# Nanobody substitutions against a thioredoxin

The target is thioredoxin from an unclassified Coraliomargarita.

Target sequence: MKNIHHIQSASELDTIIQHSTQPVVVDYWAPWCGPCKALNPILESAADELGDEAIIAKVNIDEHPQLARKNDVGSIPTLFYFNKGRIRHRSTGITDRSGIVTRVRSYATASEPQAV

Starting nanobody, numbered sequentially along the chain: QVQLVESGGGLVQAGGSLRLSCAASGRSLRDATMGWFRQAPGKERESVAAIVWRDGTTHYADSVKGRFTISRDNSKNTVYLQMNSLKPEDTAVYYCAAAIMESPGSPFMRFYWGQGTQVTVSS

Co-folded model of the target and the binder:
């Protein structure tokens, strides 16, 4: 079971971030981006392991370039980690499955930590 | 540092043609993807076309397929957008963009943007 959403609008993304009870991982990517393609199977493997523990939202920057610009995405792939509507971390470039899973689980079990 | 300079915009009647150019300087384009985005008044910026520099693979938005052609000239570090059968809906500021790998095997690509060139299509 995968909980992966291919974002169709900025309002859809905001709804997922603000209203989800579990962590949300947002992946900014493009079809022509080699490193983004390499991340895809890693992200799918993480989603399979996480199941309902997380929502993964994919934002194709060819379809949504202003959303990428609004969030200061100057490089791809870029992952944003949210919990309860608040950003916890962002990272640029390919990362491995265990890094994604560990980070998601860390944020899911922490009581509303301050973003500092 | 990468500088992108667009040219070729202007006013044209519906059904007409324009060719946009974007010259890149400051970095090797070997591992780059270059392309065009546009933003119409009151609308969000959208992708138009992209070309992978190394192998010439192209990508187009559905709204421009068959009418627009992207190409490159390696000797001039320049990408072109040939726009045919122009419609009033194509009126926008057109932005050149480049996504460049910082080094071979880089885990990410960085974006660079031009200043934009106005295209106006009168009905």
């Amino acid at each position: 079971m995968k909980n992966i959403h291919h974002i169709q609008s900025a309002s859809e993304l905001d709804t997922i971030i603000q209203h989800s009870t579990q962590p949300v991982v947002v992946d900014y990517w493009a079809p022509w981006c080699g490193p983004c393609k390499a991340l895809n199977p890693i992200l799918e493997s993480a989603a399979d392991e996480l199941g309902d523990e997380a929502i993964i939202a994919k934002v194709n920057i060819d379809e949504h370039p202003q959303l990428a610009r609004k969030n200061d995405v100057g490089s791809i792939p870029t992952l944003f980690y949210f919990n309860k509507g608040r950003i916890r971390h962002r990272s640029t470039g390919i990362t491995d499955r265990s890094g994604i899973v560990t980070r998601v689980r860390s944020y899911a079990t922490a009581s509303e930590p301050q973003a500092v | 540092q990468v500088q992108l300079v667009e040219s070729g915009g202007g006013l044209v009647q519906a059904g007409g043609s324009l060719r946009l150019s974007c010259a890149a300087s400051g970095r090797s384009l070997r591992d780059a993807t270059m392309g065009w985005f546009r933003q119409a008044p009151g609308k969000e910026r959208e992708s138009v076309a992209a070309i992978v520099w190394r192998d010439g693979t192209t990508h187009y938005a559905d709204s421009v397929k068959g009418r627009f052609t992207i190409s490159r000239d390696n000797s001039k570090n320049t990408v072109y957008l040939q726009m045919n059968s122009l419609k009033p809906e194509d009126t926008a500021v057109y932005y050149c963009a480049a996504a460049i790998m910082e080094s071979p095997g880089s885990p990410f690509m960085r974006f660079y943007w031009g200043q934009g060139t106005q295209v106006t299509v009168s009905s």

All structures and binding outcomes here are computed predictions, not measurements.

## R110T+F111Y

Is the R110T+F111Y mutant predicted to bind the target worse than the starting design? No, about equally. Both substitutions lie in the binder's CDR3, where they remove a positive charge and add a hydroxyl to an aromatic ring. Neither design settles into a reliable pose, so there are no contacts to compare. The starting design remains the current lead.

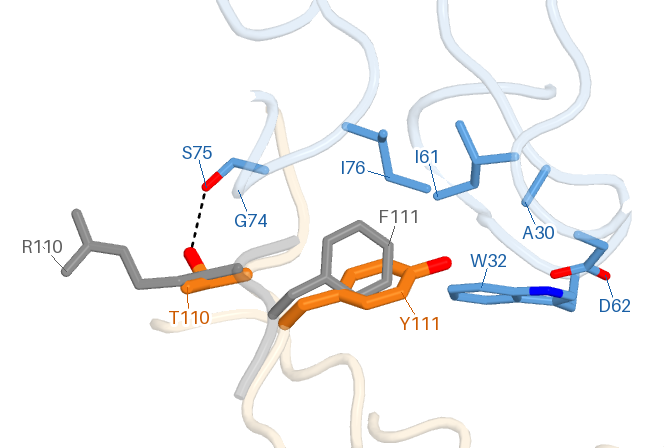
R110T+F111Y near target W32, I61, G74 and I76, with old side chains in gray, new ones in orange and target residues in blue. The close-ups each come from a single predicted structure, whose polar contacts are dashed; the text counts only contacts that most of the models share.

## F111I

Is the F111I mutant expected to be a stronger binder? Yes, stronger. With a smaller, branched side chain at this CDR3 position, a credible pose appears. Binder I111 rests against target loop residues G74 and I76, and its backbone hydrogen-bonds to that of G74.

A plausible reading is that isoleucine offers I76 a nonpolar partner while letting the two backbones approach, which the rigid phenyl ring may hinder. This mutant becomes the current lead.

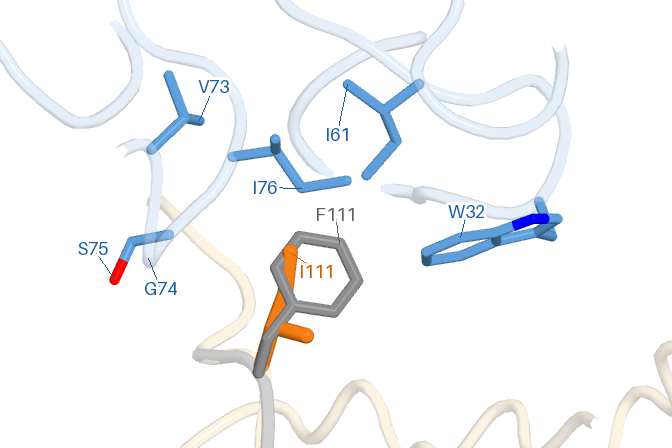
F111I beside target I61, G74 and I76.

## P107Y+I111W

What is the predicted binding consequence of P107Y+I111W? Greatly reduced binding. In the current lead, binder P107 of CDR3 lies against target G93 and I94 and shares a backbone hydrogen bond with I94, while I111 holds the loop around G74. With large aromatics at both positions, the pose is no longer dependable. Crowding is a reasonable guess, though either substitution could be responsible. Neither is kept.

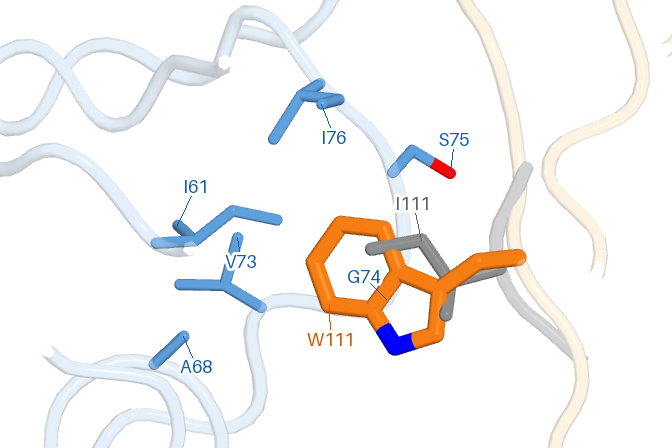
I111W, from the P107Y+I111W mutant, near target I61, V73, G74 and I76.

## I111R

True or false: I111R would boost the binder's predicted affinity. False; it falls sharply. The isoleucine's contacts with target G74 and I76 give way to an uncertain pose. Arginine is long and charged, and covering its charge beside a hydrophobic residue such as I76 is probably costly. The current lead keeps I111.

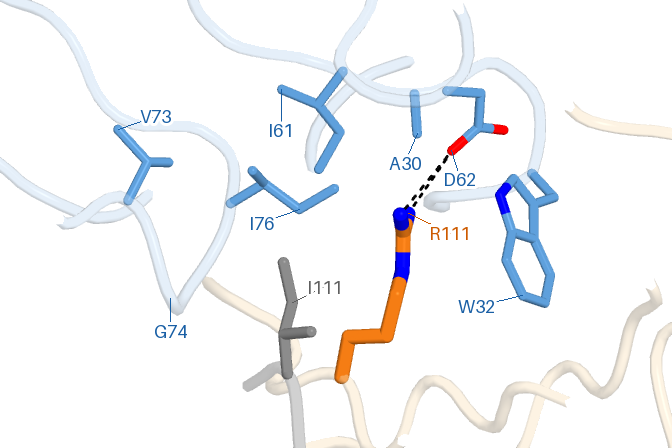
I111R near target I61, D62, G74 and I76.

## T33V+P107V

Is the T33V+P107V mutant going to bind worse, according to the prediction? No, about equally. In the binder's CDR1, valine swaps the hydroxyl of T33 for a methyl group and still touches target W32. In CDR3, V107 preserves the proline's contacts with target G93 and I94, including the backbone hydrogen bond.

Similar sizes and unchanged partners fit a level result, although opposing effects could also be cancelling. The pair is not carried forward.

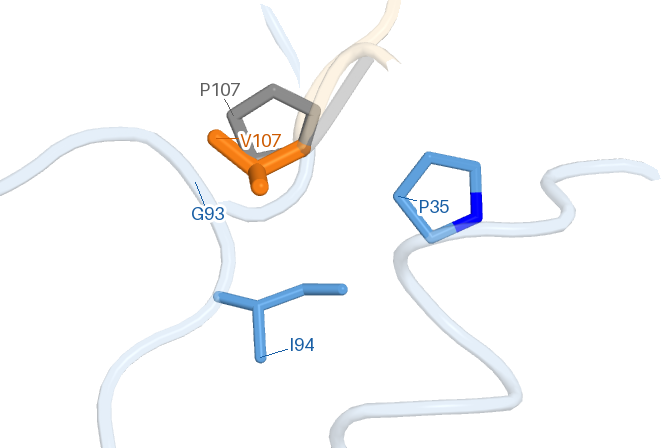
P107V, from the T33V+P107V mutant, beside target P35, G93 and I94.

## F108G+R110P

Does F108G+R110P make a stronger binder in the model? No, a much weaker one, with no trustworthy pose. In the current lead, binder F108 covers target S75, G93 and the strand residue T92, whereas R110 only grazes G74 and S75.

Glycine removes that aromatic surface and loosens CDR3. Proline restricts the backbone immediately before I111, which hydrogen-bonds to the target. Either change could disrupt the loop, and both are discarded.

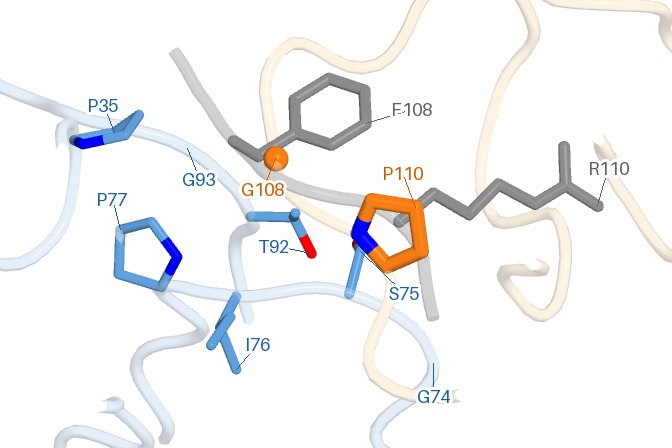
F108G+R110P near target G74, S75, T92 and G93.

## I111Q

How does I111Q affect predicted binding? It reduces it greatly. The arrangement in which binder I111 meets target G74 and I76 is lost, and no convincing pose replaces it. Glutamine is uncharged and fairly close to isoleucine in size, so charge and bulk alone seem insufficient to explain this position's preferences. Its polar amide probably suits the nonpolar surface poorly. I111 stays.

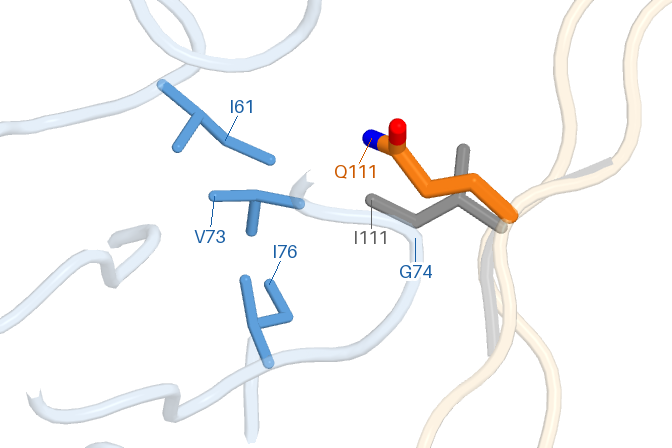
I111Q laid onto the earlier design's pose, beside target I61, V73, G74 and I76.

## F108H+I111F

True or false: F108H+I111F is expected to raise affinity. False; predicted affinity drops steeply. Histidine puts a smaller, more polar ring where binder F108 meets target S75, T92 and G93, and position 111 regains its original phenylalanine. The pose becomes unreliable, as it is in the starting design.

The return of F111 could account for this by itself, so little can be concluded about H108. The current lead is unchanged.

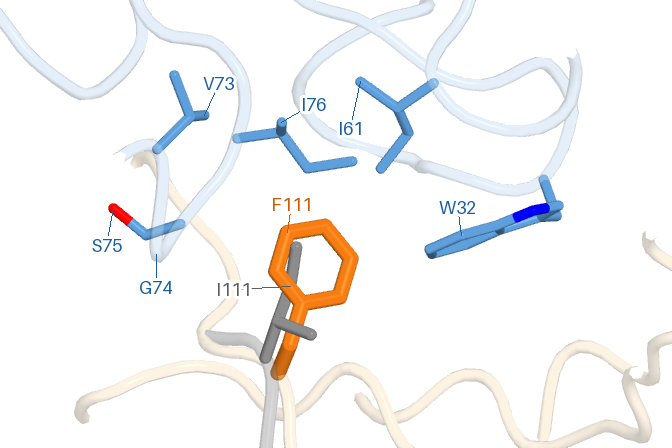
I111F, from the F108H+I111F mutant, near target I61, G74 and I76.

## T33P

Is the T33P mutant predicted to bind worse? No, better. Both threonine and proline at this CDR1 position lie against target W32, so the gain involves no new partner. Proline rings often sit well on the face of a tryptophan, and proline may also steady the local backbone, but the contacts cannot confirm either explanation. P33 joins I111 in the current lead.

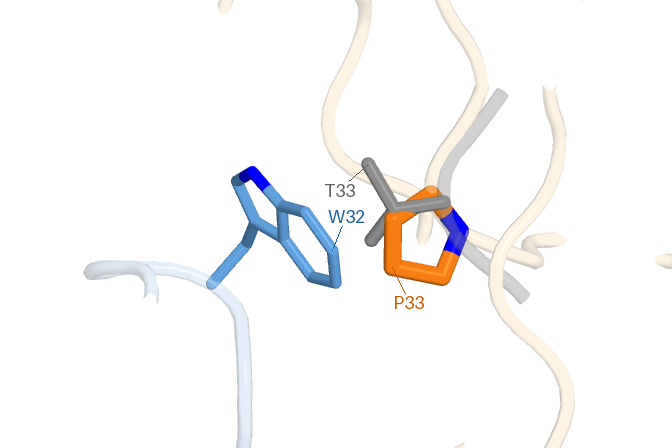
T33P beside target W32.

## P107V

With P33 in place, is the P107V mutant a stronger binder by prediction? No, it is far weaker. Yet binder V107 still touches target G93 and I94 and keeps the backbone hydrogen bond to I94, so the contacts do not explain the loss. The same substitution makes little difference when paired with T33V, which suggests that its effect depends on the surrounding sequence. P107 is retained.

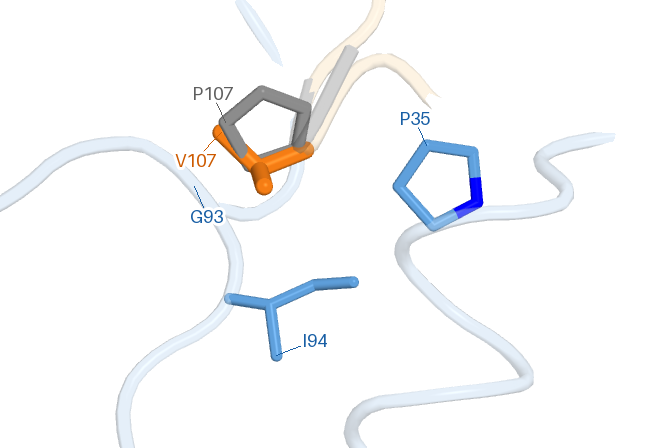
P107V near target P35, G93 and I94.

## I111L

What does I111L mean for modelled binding? Essentially unaltered binding. Leucine keeps the contacts with target G74 and I76 and the backbone hydrogen bond to G74, and it also reaches target I61. Moving the side chain's branch one carbon outward preserves its size and nonpolar character, which probably explains the tolerance. The added contact brings no clear benefit, and the current lead keeps I111.

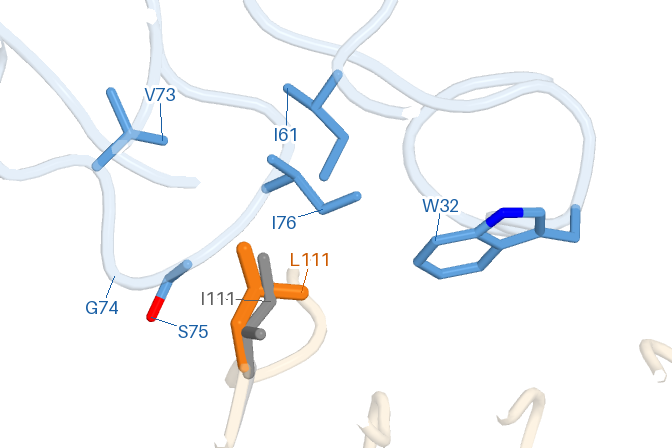
I111L beside target I61, G74 and I76.

## A50L+I111L

True or false: A50L+I111L would boost computed affinity. True, it goes up. Binder A50, in CDR2, has no consistent contact with the target, but the longer leucine reaches target loop residue D62. L111 again meets I61, G74 and I76, and binder framework residue R45 gains a contact with P65 in a target helix.

Since I111L alone is about neutral on the same background, the gain points to A50L, by itself or in cooperation with L111. Leucine cannot pair with the charge of D62, so it presumably helps by filling space at the interface. Both substitutions enter the current lead.

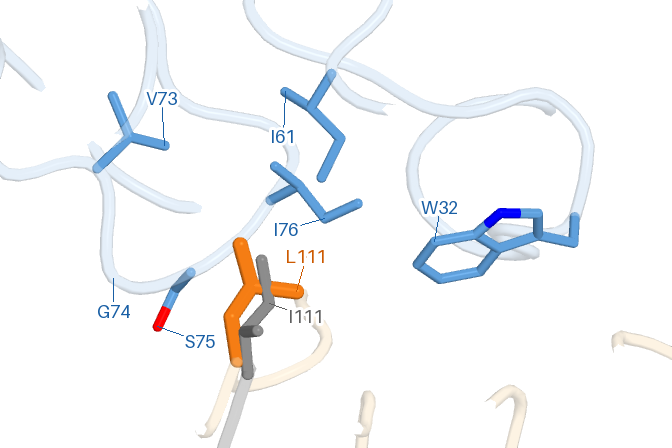
I111L, from the A50L+I111L mutant, beside target I61, G74 and I76.

## P107V

In a binder carrying L50 and L111, is P107V expected to bind worse? Yes, worse. Valine matches the proline's contacts with target G93 and I94, backbone hydrogen bond included, leaving no visible cause for the decline. Proline may help by holding CDR3 in shape, though that is only an inference and the benefit is not evident in every background. The current lead keeps P107.

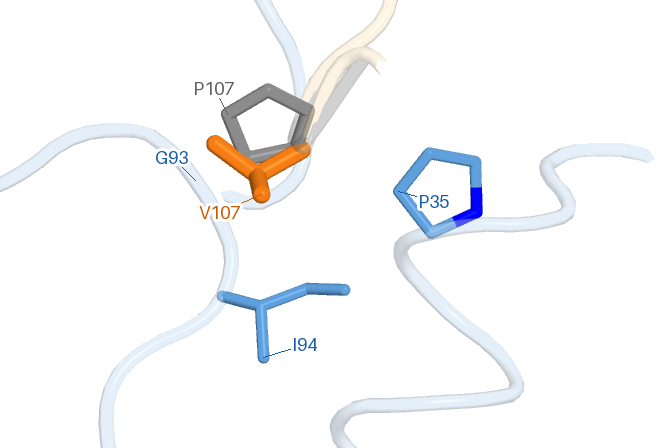
P107V alongside target P35, G93 and I94.

## W53Y+P104A

Is the W53Y+P104A mutant predicted to be a stronger binder? Yes, stronger. Binder W53, in CDR2, only brushes target W32 and K37, whereas the smaller tyrosine settles against W32. Position 104, in CDR3, makes no lasting target contact as either proline or alanine.

A better aromatic fit against W32 is the visible explanation. However, P104A could alter how CDR3 bends, and neither substitution is tested alone. The current lead takes both.

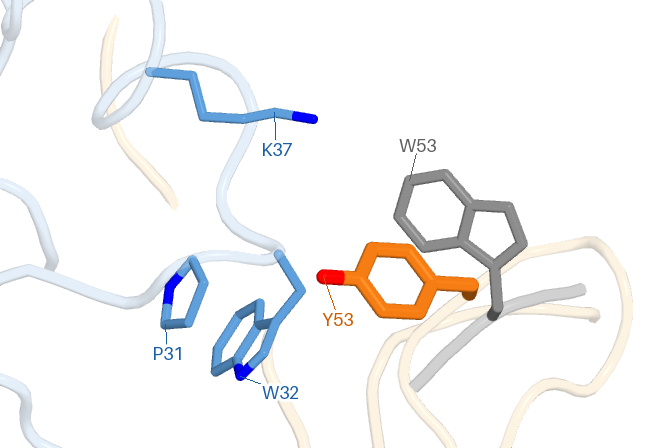
W53Y, from the W53Y+P104A mutant, near target P31, W32 and K37.

## R110L+L111V

What follows for predicted binding from R110L+L111V? Greatly reduced binding. Binder position 110 skims target G74 and S75 whether it holds arginine or leucine. V111 keeps the backbone hydrogen bond to G74 and the contact with I76, but it no longer nestles against I61 or G74. A new contact between binder W113 and target P65 does not compensate.

Valine may be too short to fill the site, although the loss of R110's charge could also matter. Neither substitution is kept.

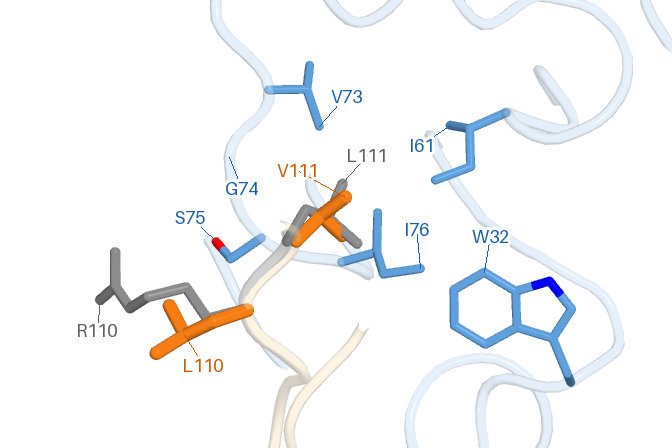
R110L+L111V near target I61, G74, S75 and I76.

## P107V

True or false: with Y53 and A104 present, P107V would raise predicted affinity. False; it stays about level. Binder V107 retains the contacts with target G93 and I94 and the backbone hydrogen bond to I94. Across backgrounds, then, the same contacts accompany outcomes from neutral to far worse, and never an improvement. Contacts alone are a poor guide at this position, and P107 stays.

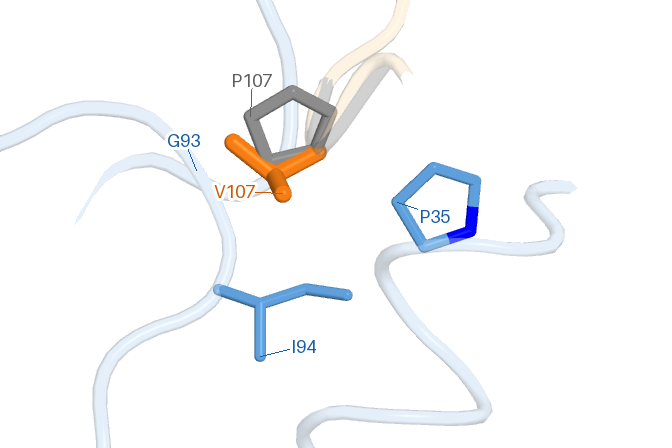
P107V next to target P35, G93 and I94.

## The final design

The best design overall is the lead established by W53Y+P104A. Relative to the start it carries T33P+A50L+W53Y+P104A+F111L, is predicted to bind far better, and has a confidently modelled interface.

Final sequence: QVQLVESGGGLVQAGGSLRLSCAASGRSLRDAPMGWFRQAPGKERESVALIVYRDGTTHYADSVKGRFTISRDNSKNTVYLQMNSLKPEDTAVYYCAAAIMESAGSPFMRLYWGQGTQVTVSS

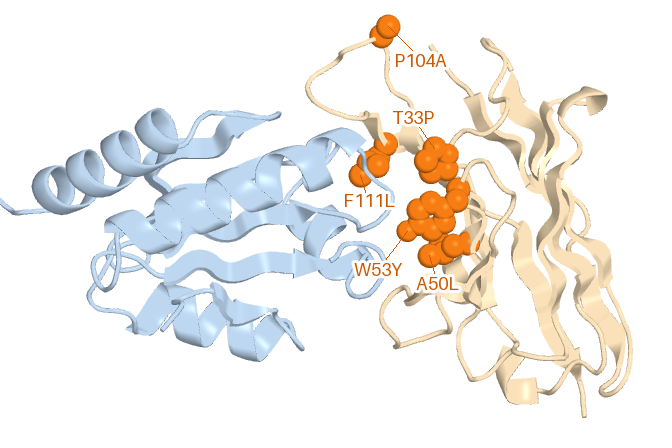
The whole final complex, with the target in pale blue, the binder in pale orange and side chains that differ from the start as orange spheres.

## What this target wants from a binder

The predictions favor a CDR3 that lies along the target's loops and forms backbone hydrogen bonds, from binder P107 to target I94, M109 to I76, and L111 to G74. Position 111 does best with a medium-sized aliphatic side chain, leucine or isoleucine. Proline is the safer choice at 107. F108 covers target S75 and T92 and is worth keeping, though it is never changed alone.

The predictions also favor nonpolar and aromatic surfaces around target W32, supplied by binder P33, V52, Y53, A99 and M109. Proline at 33 has direct support, while tyrosine at 53 is supported only together with A104. Nearby, binder M101 and M109 meet target P35.

Toward target D62, the favored design has leucine at binder position 50, with S47 hydrogen-bonding to the D62 backbone. Framework residues F37, E44 and R45 lean on the target helix bearing P65, Q66 and R69. Binder R45 lies close to the like charge of target R69, a possible liability that remains untested.

Above all, the predictions argue against charged or polar side chains at 111, and no design with an aromatic there achieves a reliable pose. Valine at 111, tyrosine at 107, glycine or histidine at 108, and proline or leucine at 110 also warrant caution, although each is seen only as part of an unfavorable pair.